# Nanobody substitutions against Arabidopsis autophagy-related protein 8f

The target is autophagy-related protein 8f from Arabidopsis thaliana.

Target sequence: MAKSSFKQEHDLEKRRAEAARIREKYPDRIPVIVEKAEKSDIPTIDKKKYLVPADLTVGQFVYVIRKRIKLSAEKAIFIFVDNVLPPAGALMSSVYEEKKDDDGFLYVTYSGENTFG

Starting nanobody, numbered sequentially along the chain: QVQLVESGGGLVQAGGSLRLSCAASGSDLSFDAMGWYRQAPGKQREVVATSSIYGDTYYADSVKGRFTISRDNDKNTVDLQMNNLKPEDTADYYCRALNYGDGYNPSIYWGQGTQVTVSS

Co-folded model of the target and the binder:
Amino acid sequence: MAKSSFKQEHDLEKRRAEAARIREKYPDRIPVIVEKAEKSDIPTIDKKKYLVPADLTVGQFVYVIRKRIKLSAEKAIFIFVDNVLPPAGALMSSVYEEKKDDDGFLYVTYSGENTFG
Amino acid sequence: QVQLVESGGGLVQAGGSLRLSCAASGSDLSFDAMGWYRQAPGKQREVVATSSIYGDTYYADSVKGRFTISRDNDKNTVDLQMNNLKPEDTADYYCRALNYGDGYNPSIYWGQGTQVTVSS
Repeated sequence: MAKSSFKQEHDLEKRRAEAARIREKYPDRIPVIVEKAEKSDIPTIDKKKYLVPADLTVGQFVYVIRKRIKLSAEKAIFIFVDNVLPPAGALMSSVYEEKKDDDGFLYVTYSGENTFG
Repeated sequence: QVQLVESGGGLVQAGGSLRLSCAASGSDLSFDAMGWYRQAPGKQREVVATSSIYGDTYYADSVKGRFTISRDNDKNTVDLQMNNLKPEDTADYYCRALNYGDGYNPSIYWGQGTQVTVSS
């Protein structure tokens, strides 16, 4: 399976400590790691770690990502969690509670294709 | 600096309607999302409805079908049309806006609130 570069760059203890610190300091925000799908030609995001308000929807967060990568309005973008496309209307906090990693981060992959590899 | 000013609150009979309005002023008003929260006495503040800059909306289950959020990006306003009001909708209603800018942790702005009271 494709590995997260964030997980490769940071050991588990550091990732767990950082997620816990974020949750303690910002209890109304969730810690999210955003990474590009390896096979997609969509632009690479400038930062991987995002704090996301608990009440932001998946669709609203997709537009945050779209803005950061400066994606043209006519180009498609999709996000995946555990290789599954979450509903655009779902709250990011609901996705977090269901799909967060053991390290306390939610890992989100974005792609220009509606399929995950 | 950013300022959010709510209006439109008041006393209304159950089954009635109110329209809340929130106007943003200041510099750099390109918010990623705007929306409405409410807080009843003794309860935590909860989301009511939000709208992205591109018009994607969210509604709490308790208000779906009764409340409609609308956003005017040119005027930097967000309105909440509240129909078929119930006593359970009684709360202080707050406008919220957020913007990531270049950062990873968004700036969040709150209005001062407008009171809605729904009598039975």

All structures and binding effects described here are computed predictions, not measurements.

## Ser52 to Val, Tyr104 to Glu

The binder's Ser52, in CDR2, rests against target Gln60. Its Tyr104, in CDR3, lies on target Tyr50 and Leu51, hydrogen-bonding backbone to backbone with Leu51. The mutant is predicted to strengthen binding and becomes the running best. Val52 additionally reaches target Tyr63, while Glu104 keeps the backbone bond and forms a salt bridge with target Lys49. Either the nonpolar contact or the charge pairing could account for the gain.

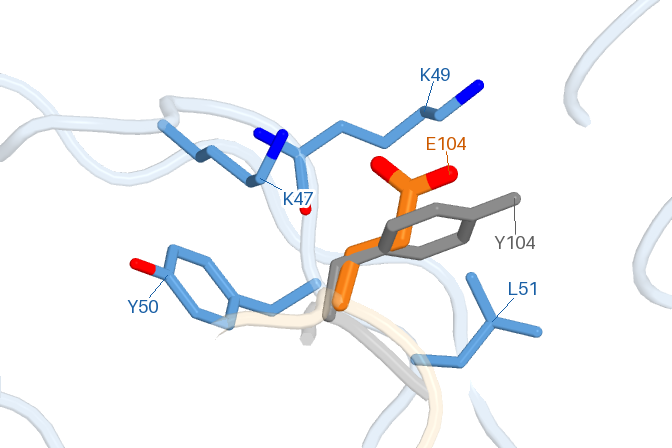
Tyr104 to Glu beside target Lys47, Lys49, Tyr50 and Leu51, with the old side chain gray, the new one orange and target residues blue. In every panel, a dashed line is a polar contact in that particular model; only those that persist from model to model count as bonds in the text.

## Ile53 to Arg, Asp56 to Asn, Tyr100 to Trp, Asn105 to Pro

In CDR2, Ile53 touches target Tyr63 and Asp56 touches target Gly59. In CDR3, Tyr100 lies against target Tyr50 and Val64, and Asn105 hydrogen-bonds to target Tyr26 and Arg29. The calculation strongly disfavors the mutant and finds no reliable pose. Proline cannot reproduce the asparagine's hydrogen bonds, one possible cause.

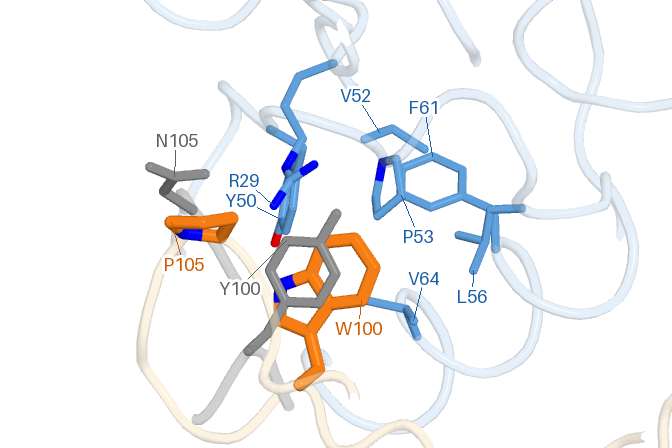
Tyr100 to Trp and Asn105 to Pro near target Arg29, Tyr50 and Val64.

## Val52 to Asp, Ile53 to Arg

Both original residues contact Tyr63 on the target's helix, and Val52 also meets Gln60. Introducing charges here is predicted to weaken binding greatly. Neither new side chain holds a steady contact, and the nanobody shifts, losing the salt bridge from its Asp32 to target Lys67. Removing both nonpolar side chains may loosen this design's hold on the helix.

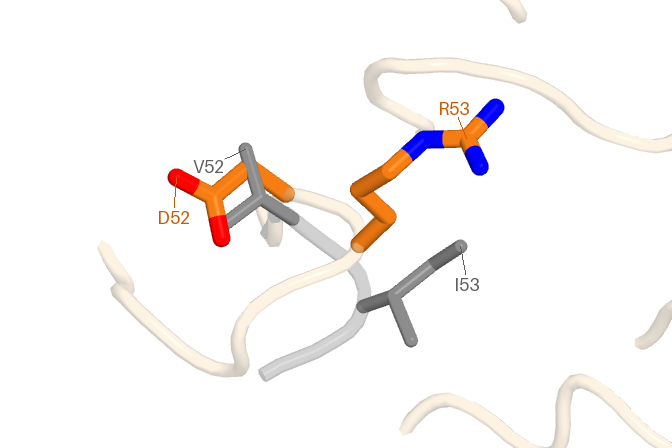
Val52 to Asp and Ile53 to Arg, with the old binder laid onto the new pose and no target residue close enough to draw.

## Val52 to Asp, Leu98 to Phe, Tyr100 to Trp, Asn105 to Pro

Leu98, in CDR3, only grazes target Pro53 and Leu56. The other substitutions replace binder residues touching target Tyr63, Val64 and Arg29, respectively. This combination is heavily disfavored by the calculation. As in the earlier mutant carrying both Trp100 and Pro105, no dependable pose emerges, so individual effects cannot be read.

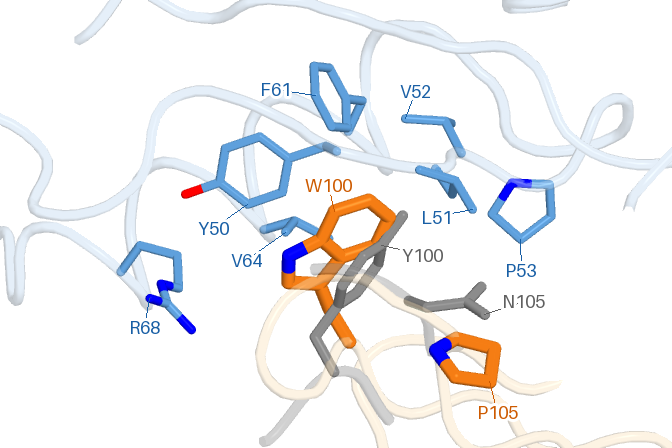
Tyr100 to Trp and Asn105 to Pro near target Tyr50, Leu51 and Val64.

## Glu104 to Asp, Asn105 to Gln

Glu104 pairs with target Lys49, and Asn105 bonds to target Tyr26 and Arg29. Though conservative, the substitutions are predicted to weaken binding. The shorter Asp104 loses the salt bridge, while the longer Gln105 keeps the bond to Tyr26 but loses Arg29. Side-chain length appears to matter alongside chemistry.

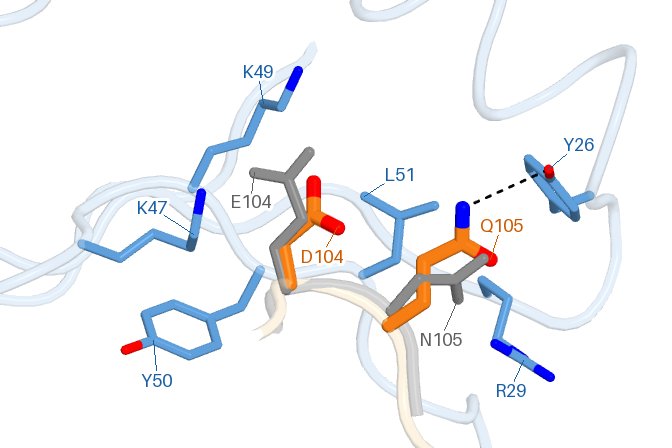
Glu104 to Asp and Asn105 to Gln among target Tyr26, Arg29 and Lys49.

## Ala33 to Val, Val52 to Asp, Tyr100 to Trp, Glu104 to Arg

Ala33, in CDR1, brushes target Leu56. Val52 and Tyr100 contact the target's helix, and Glu104 pairs with target Lys49. The calculation disfavors this mutant. Val33 settles against target Leu56 and Gln60, and Trp100 spreads across a nonpolar patch, but Asp52 loses target Tyr63 and Arg104 puts a positive charge beside Lys49. Repulsion plausibly outweighs the added packing.

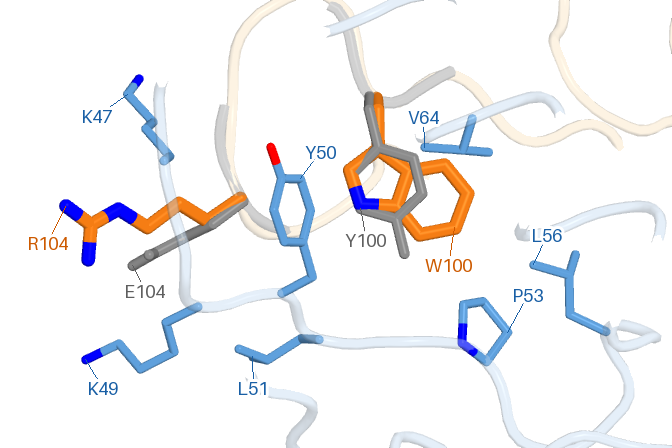
Tyr100 to Trp and Glu104 to Arg near target Lys49, Tyr50, Leu56 and Val64.

## Leu98 to Tyr, Tyr100 to Trp

Leu98 sits at the margin of target Pro53 and Leu56, while Tyr100 hydrogen-bonds to the backbone of target Leu51. Enlarging both is predicted to weaken binding sharply. Tyr98 meets target Leu56, and Trp100 reaches target Phe61 but lacks the bond to Leu51. The neighboring rings may compete for space despite their added contacts.

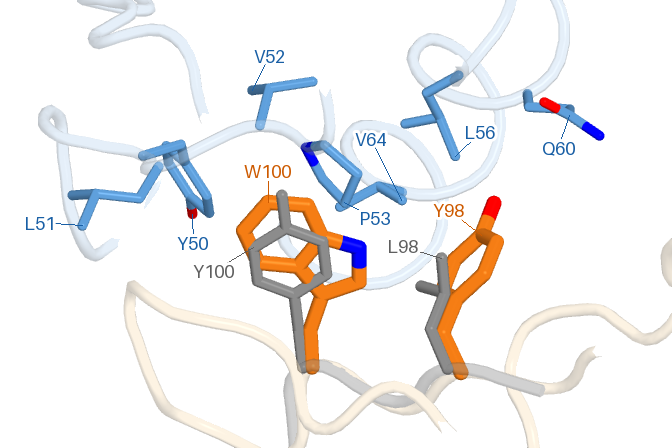
Leu98 to Tyr and Tyr100 to Trp near target Pro53, Leu56 and Val64.

## Ser30 to Arg, Ser51 to Pro, Asp56 to Tyr, Gly103 to Ser

Ser30 and Ser51 only skim target Lys67 and Gln60, respectively. Asp56 touches target Gly59, and the Gly103 backbone bonds to target Arg68. Predicted binding is essentially unchanged, and the running best stays. Ser103 preserves the backbone bond, Arg30 remains peripheral, Pro51 makes no lasting contact, and Tyr56 meets target Ala88. A new bond from binder Gly101 to Arg68 may offset those lost between binder Thr50 and Gln60.

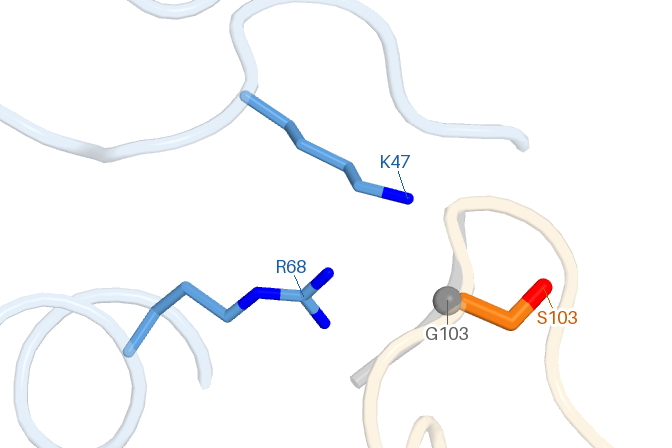
Gly103 to Ser beside target Lys47 and Arg68.

## Asp56 to Asn, Glu104 to Pro

Asp56 lies against target Gly59, and Glu104 engages both target Lys49 and the backbone of target Leu51. The mutant is disfavored by the calculation. Asn56 has no steady partner, and Pro104 retains the backbone bond without the salt bridge. Losing the Lys49 pairing again accompanies a setback, which suggests that it contributes.

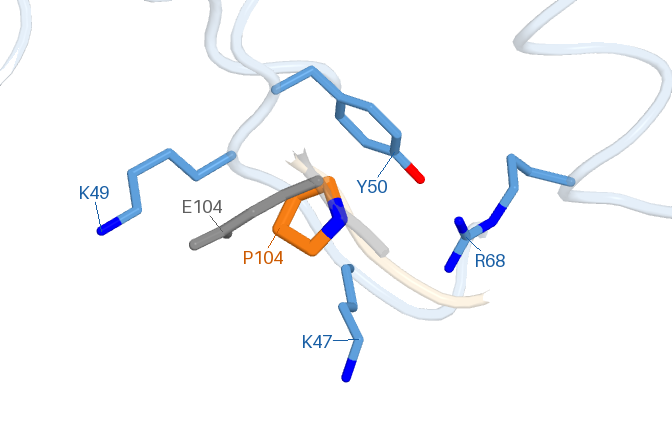
Glu104 to Pro near target Lys47, Lys49 and Tyr50.

## Ser51 to Tyr, Gly103 to Tyr

Ser51 makes glancing contact with target Gln60, while Gly103 bonds to target Arg68 through its backbone. Together the tyrosines are predicted to weaken binding considerably. Tyr51 finds no stable contact, and Tyr103 keeps the backbone bond. The contacts do not explain so large a loss, although bulky rings could strain either loop.

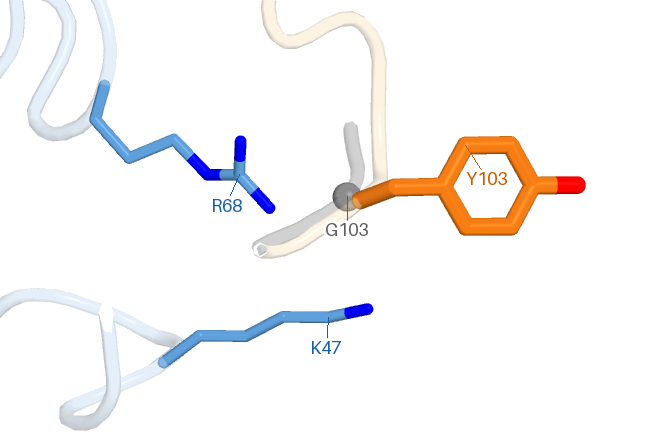
Gly103 to Tyr beside target Lys47 and Arg68.

## Tyr58 to Phe, Arg96 to Tyr

Tyr58, in CDR2, rests on target Thr57 and Leu91, and Arg96, in CDR3, forms a salt bridge with target Asp55. The calculation strongly disfavors the pair and cannot place the nanobody with confidence. Losing the arginine's charge seems a likelier cause than losing the tyrosine's hydroxyl, but neither is tested alone.

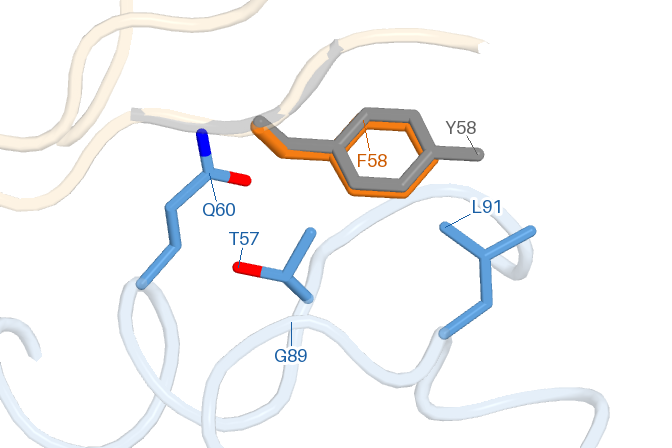
Tyr58 to Phe near target Thr57 and Leu91, with the mutant laid onto the earlier design's pose.

## Ala33 to Val, Val52 to Asp, Ile53 to Arg, Tyr100 to Trp

Ala33 scarcely reaches target Leu56, Val52 and Ile53 share target Tyr63, and Tyr100 lies on target Tyr50 and Val64. This mutant is favored by the calculation, and the running best now carries all four substitutions.

Val33 contacts target Leu56 and Gln60. Trp100 covers target Tyr50, Val52, Pro53, Leu56 and Val64 while retaining the hydrogen bond to the target's Leu51 backbone. Binder Asp52 and Arg53 both touch Tyr63. Since that charged pair fares badly by itself, Val33, Trp100 or both make the difference, probably by filling the nonpolar patch more fully.

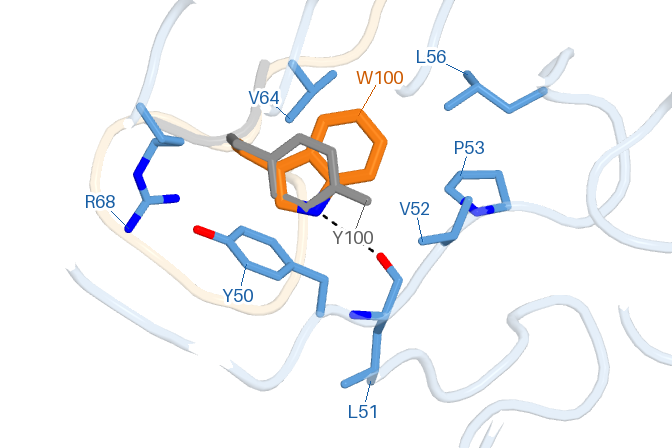
Tyr100 to Trp against target Tyr50, Leu51, Val52, Pro53, Leu56 and Val64.

## Asp32 to Ser, Tyr58 to Gln

Asp32, in CDR1, touches target Tyr63 and pairs with target Lys67. Tyr58 spans target Thr57 and Leu91. Replacing them is predicted to weaken binding substantially. Ser32 loses the salt bridge, Gln58 loses Leu91, and binder Trp100 no longer bonds to target Leu51. Both the charge and the ring may help seat the nanobody.

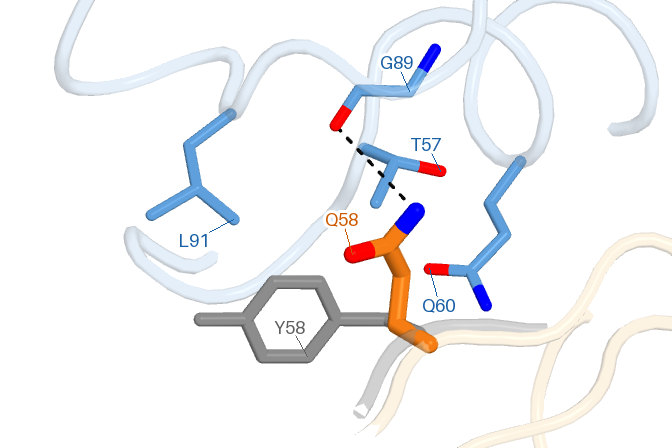
Tyr58 to Gln near target Thr57 and Leu91.

## Ser51 to Asn, Asp56 to Leu

Ser51 lightly touches target Gln60, while Asp56 meets target Gly59 and bonds through its backbone to Gln60. The mutant is strongly disfavored by the calculation. Neither replacement keeps a steady contact, and the binder's framework Tyr37 stops lying against target Asp55. A change in CDR2 shape is one possible explanation.

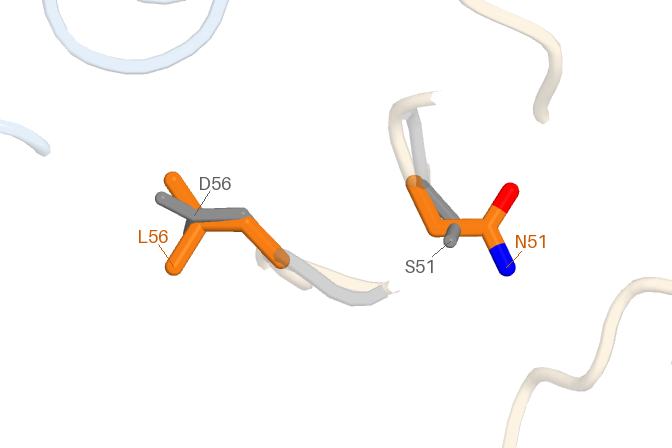
Ser51 to Asn and Asp56 to Leu, with the old binder laid onto the new pose and no target residue close enough to draw.

## Tyr54 to Ala, Asp56 to Asn

Tyr54, in CDR2, leans on target Tyr63 and Arg66, while Asp56 contacts target Gly59 and Gln60. The substitutions are predicted to strengthen binding, and both enter the running best. Ala54 still touches Tyr63 but not Arg66, and Asn56 preserves the aspartate's contacts. No new interaction explains the gain; less bulk or less negative charge may suit this loop.

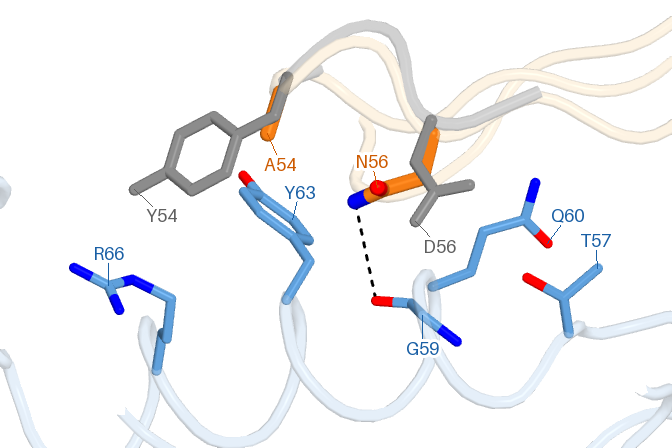
Tyr54 to Ala and Asp56 to Asn beside target Gly59, Gln60, Tyr63 and Arg66.

## Val33 to Trp, Trp100 to Tyr, Asn105 to Val, Ile108 to Tyr

Val33 and Trp100 share target Leu56. Asn105 bonds to target Tyr26 and Arg29, and Ile108, in CDR3, rests against Arg29. The calculation disfavors this mutant by a wide margin and yields no trustworthy pose. Crowding at binder position 33 or the loss of Asn105's polar group could be responsible.

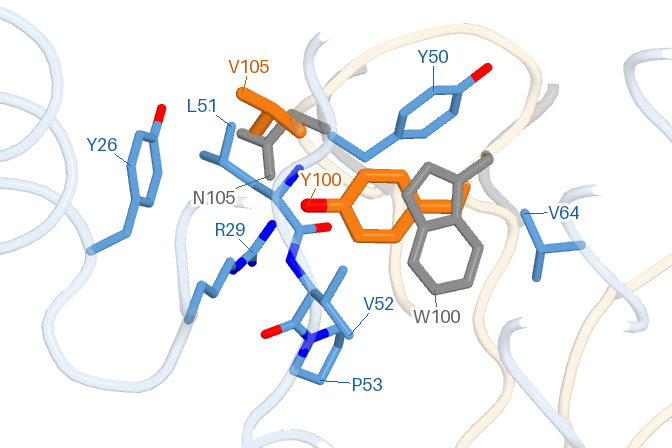
Trp100 to Tyr and Asn105 to Val near target Tyr26, Arg29 and Tyr50, with the mutant laid onto the earlier design's pose.

## Arg96 to Tyr, Pro106 to Ile

Arg96 pairs with target Asp55. Pro106, in CDR3, lies on target Leu51 and Pro53, with its backbone bonded to target Arg29. A large weakening of binding is predicted. The pose shifts, bringing Tyr96 to target Gln60 and Ile106 to target Tyr50 and Phe61, while binder Asp32 parts from target Lys67. Both mutants lacking Arg96 lose the established pose, suggesting an anchoring role.

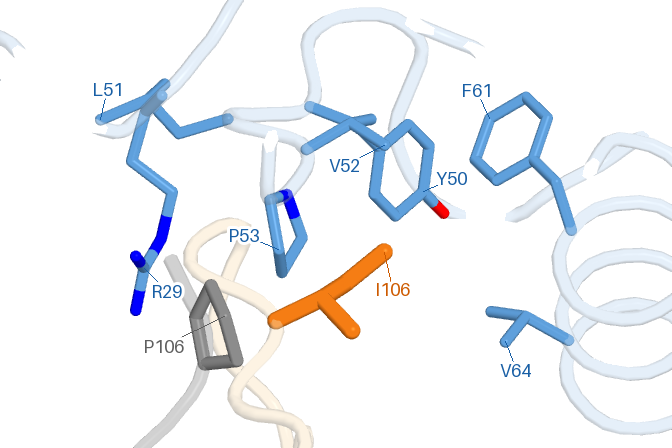
Pro106 to Ile near target Arg29, Tyr50, Pro53 and Phe61.

## Arg53 to Ile, Pro106 to Gln

Arg53 contacts target Tyr63, and Pro106 sits on the target's strand at Leu51 and Pro53. The calculation weighs heavily against this mutant. Ile53 keeps Tyr63, while Gln106 exchanges the proline's packing for hydrogen bonds to target Arg29 and the Leu51 backbone. Binder Val33 also loses target Leu56. Proline's rigidity may help organize CDR3, although its effect is not isolated.

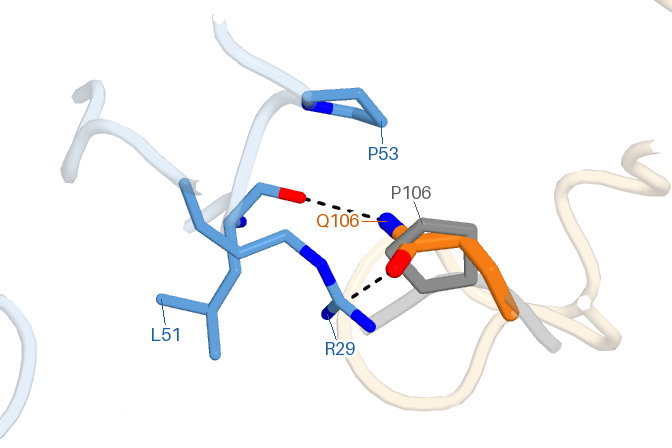
Pro106 to Gln beside target Arg29, Leu51 and Pro53.

## Gly103 to Thr, Asn105 to Asp

Gly103 bonds through its backbone to target Arg68, and Asn105 bridges target Tyr26 and Arg29. These substitutions are predicted to weaken binding. Thr103 keeps its bond, and Asp105 gains a salt bridge with Arg29 but loses Tyr26. Arg29 also loses its bond to binder Pro106 and its contact with binder Ile108, so the new charge pair may cost more than it supplies.

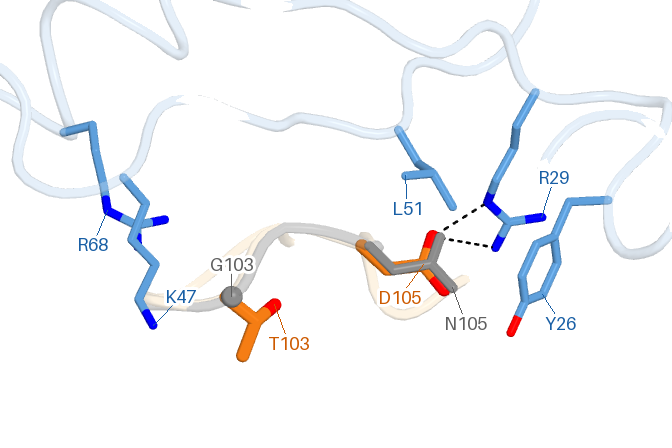
Gly103 to Thr and Asn105 to Asp near target Tyr26, Arg29 and Arg68.

## The final design

The overall best is the Tyr54 to Ala, Asp56 to Asn mutant, which also inherits Val33, Asp52, Arg53, Trp100 and Glu104. Its interface is modelled with confidence, and it is predicted to bind much more strongly than the starting nanobody.

Final sequence: QVQLVESGGGLVQAGGSLRLSCAASGSDLSFDVMGWYRQAPGKQREVVATSDRAGNTYYADSVKGRFTISRDNDKNTVDLQMNNLKPEDTADYYCRALNWGDGENPSIYWGQGTQVTVSS

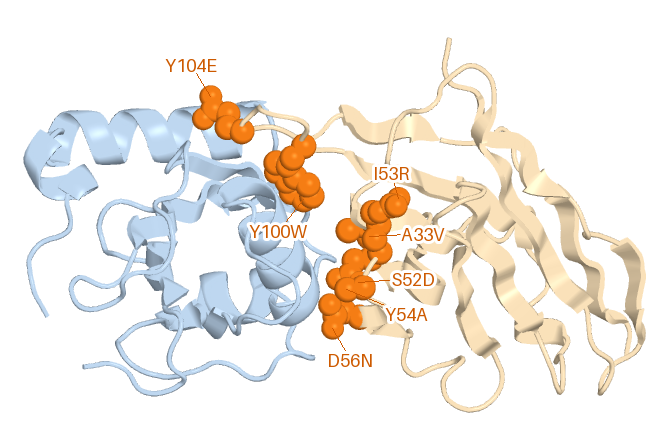
The whole final complex, with the target pale blue, the binder pale orange and side chains that differ from the start as orange spheres.

## What this target wants from a binder

The predictions favor nonpolar filling surrounded by well-placed charges. Binder Trp100, accompanied by the small Val33, covers the patch formed by target Tyr50, Pro53, Leu56 and Val64. Around it, binder Asp32 pairs with target Lys67, Arg96 with target Asp55, and Glu104 with target Lys49, where glutamate's reach appears useful.

Along the target's strands, the favored CDR3 keeps a backbone bond from position 104 to target Leu51, a neutral Asn105 bridging target Tyr26 and Arg29, and Pro106 against target Pro53. The backbone of binder residues 101 to 103 holds target Arg68. In CDR2, Asp52, Arg53 and Ala54 meet target Tyr63, Asn56 meets target Gly59 and Gln60, and the Tyr58 ring lies on target Thr57 and Leu91.

The calculations discourage positive charge beside target Lys49, loss of the salt bridges, aromatic bulk at binder positions 33, 51, 98 and 103, and replacement of Asn105 or Pro106. Because every mutant combines substitutions, these preferences are inferences that depend on context: Asp52, Arg53 and Trp100 each appear in strongly disfavored mutants as well as in the best design.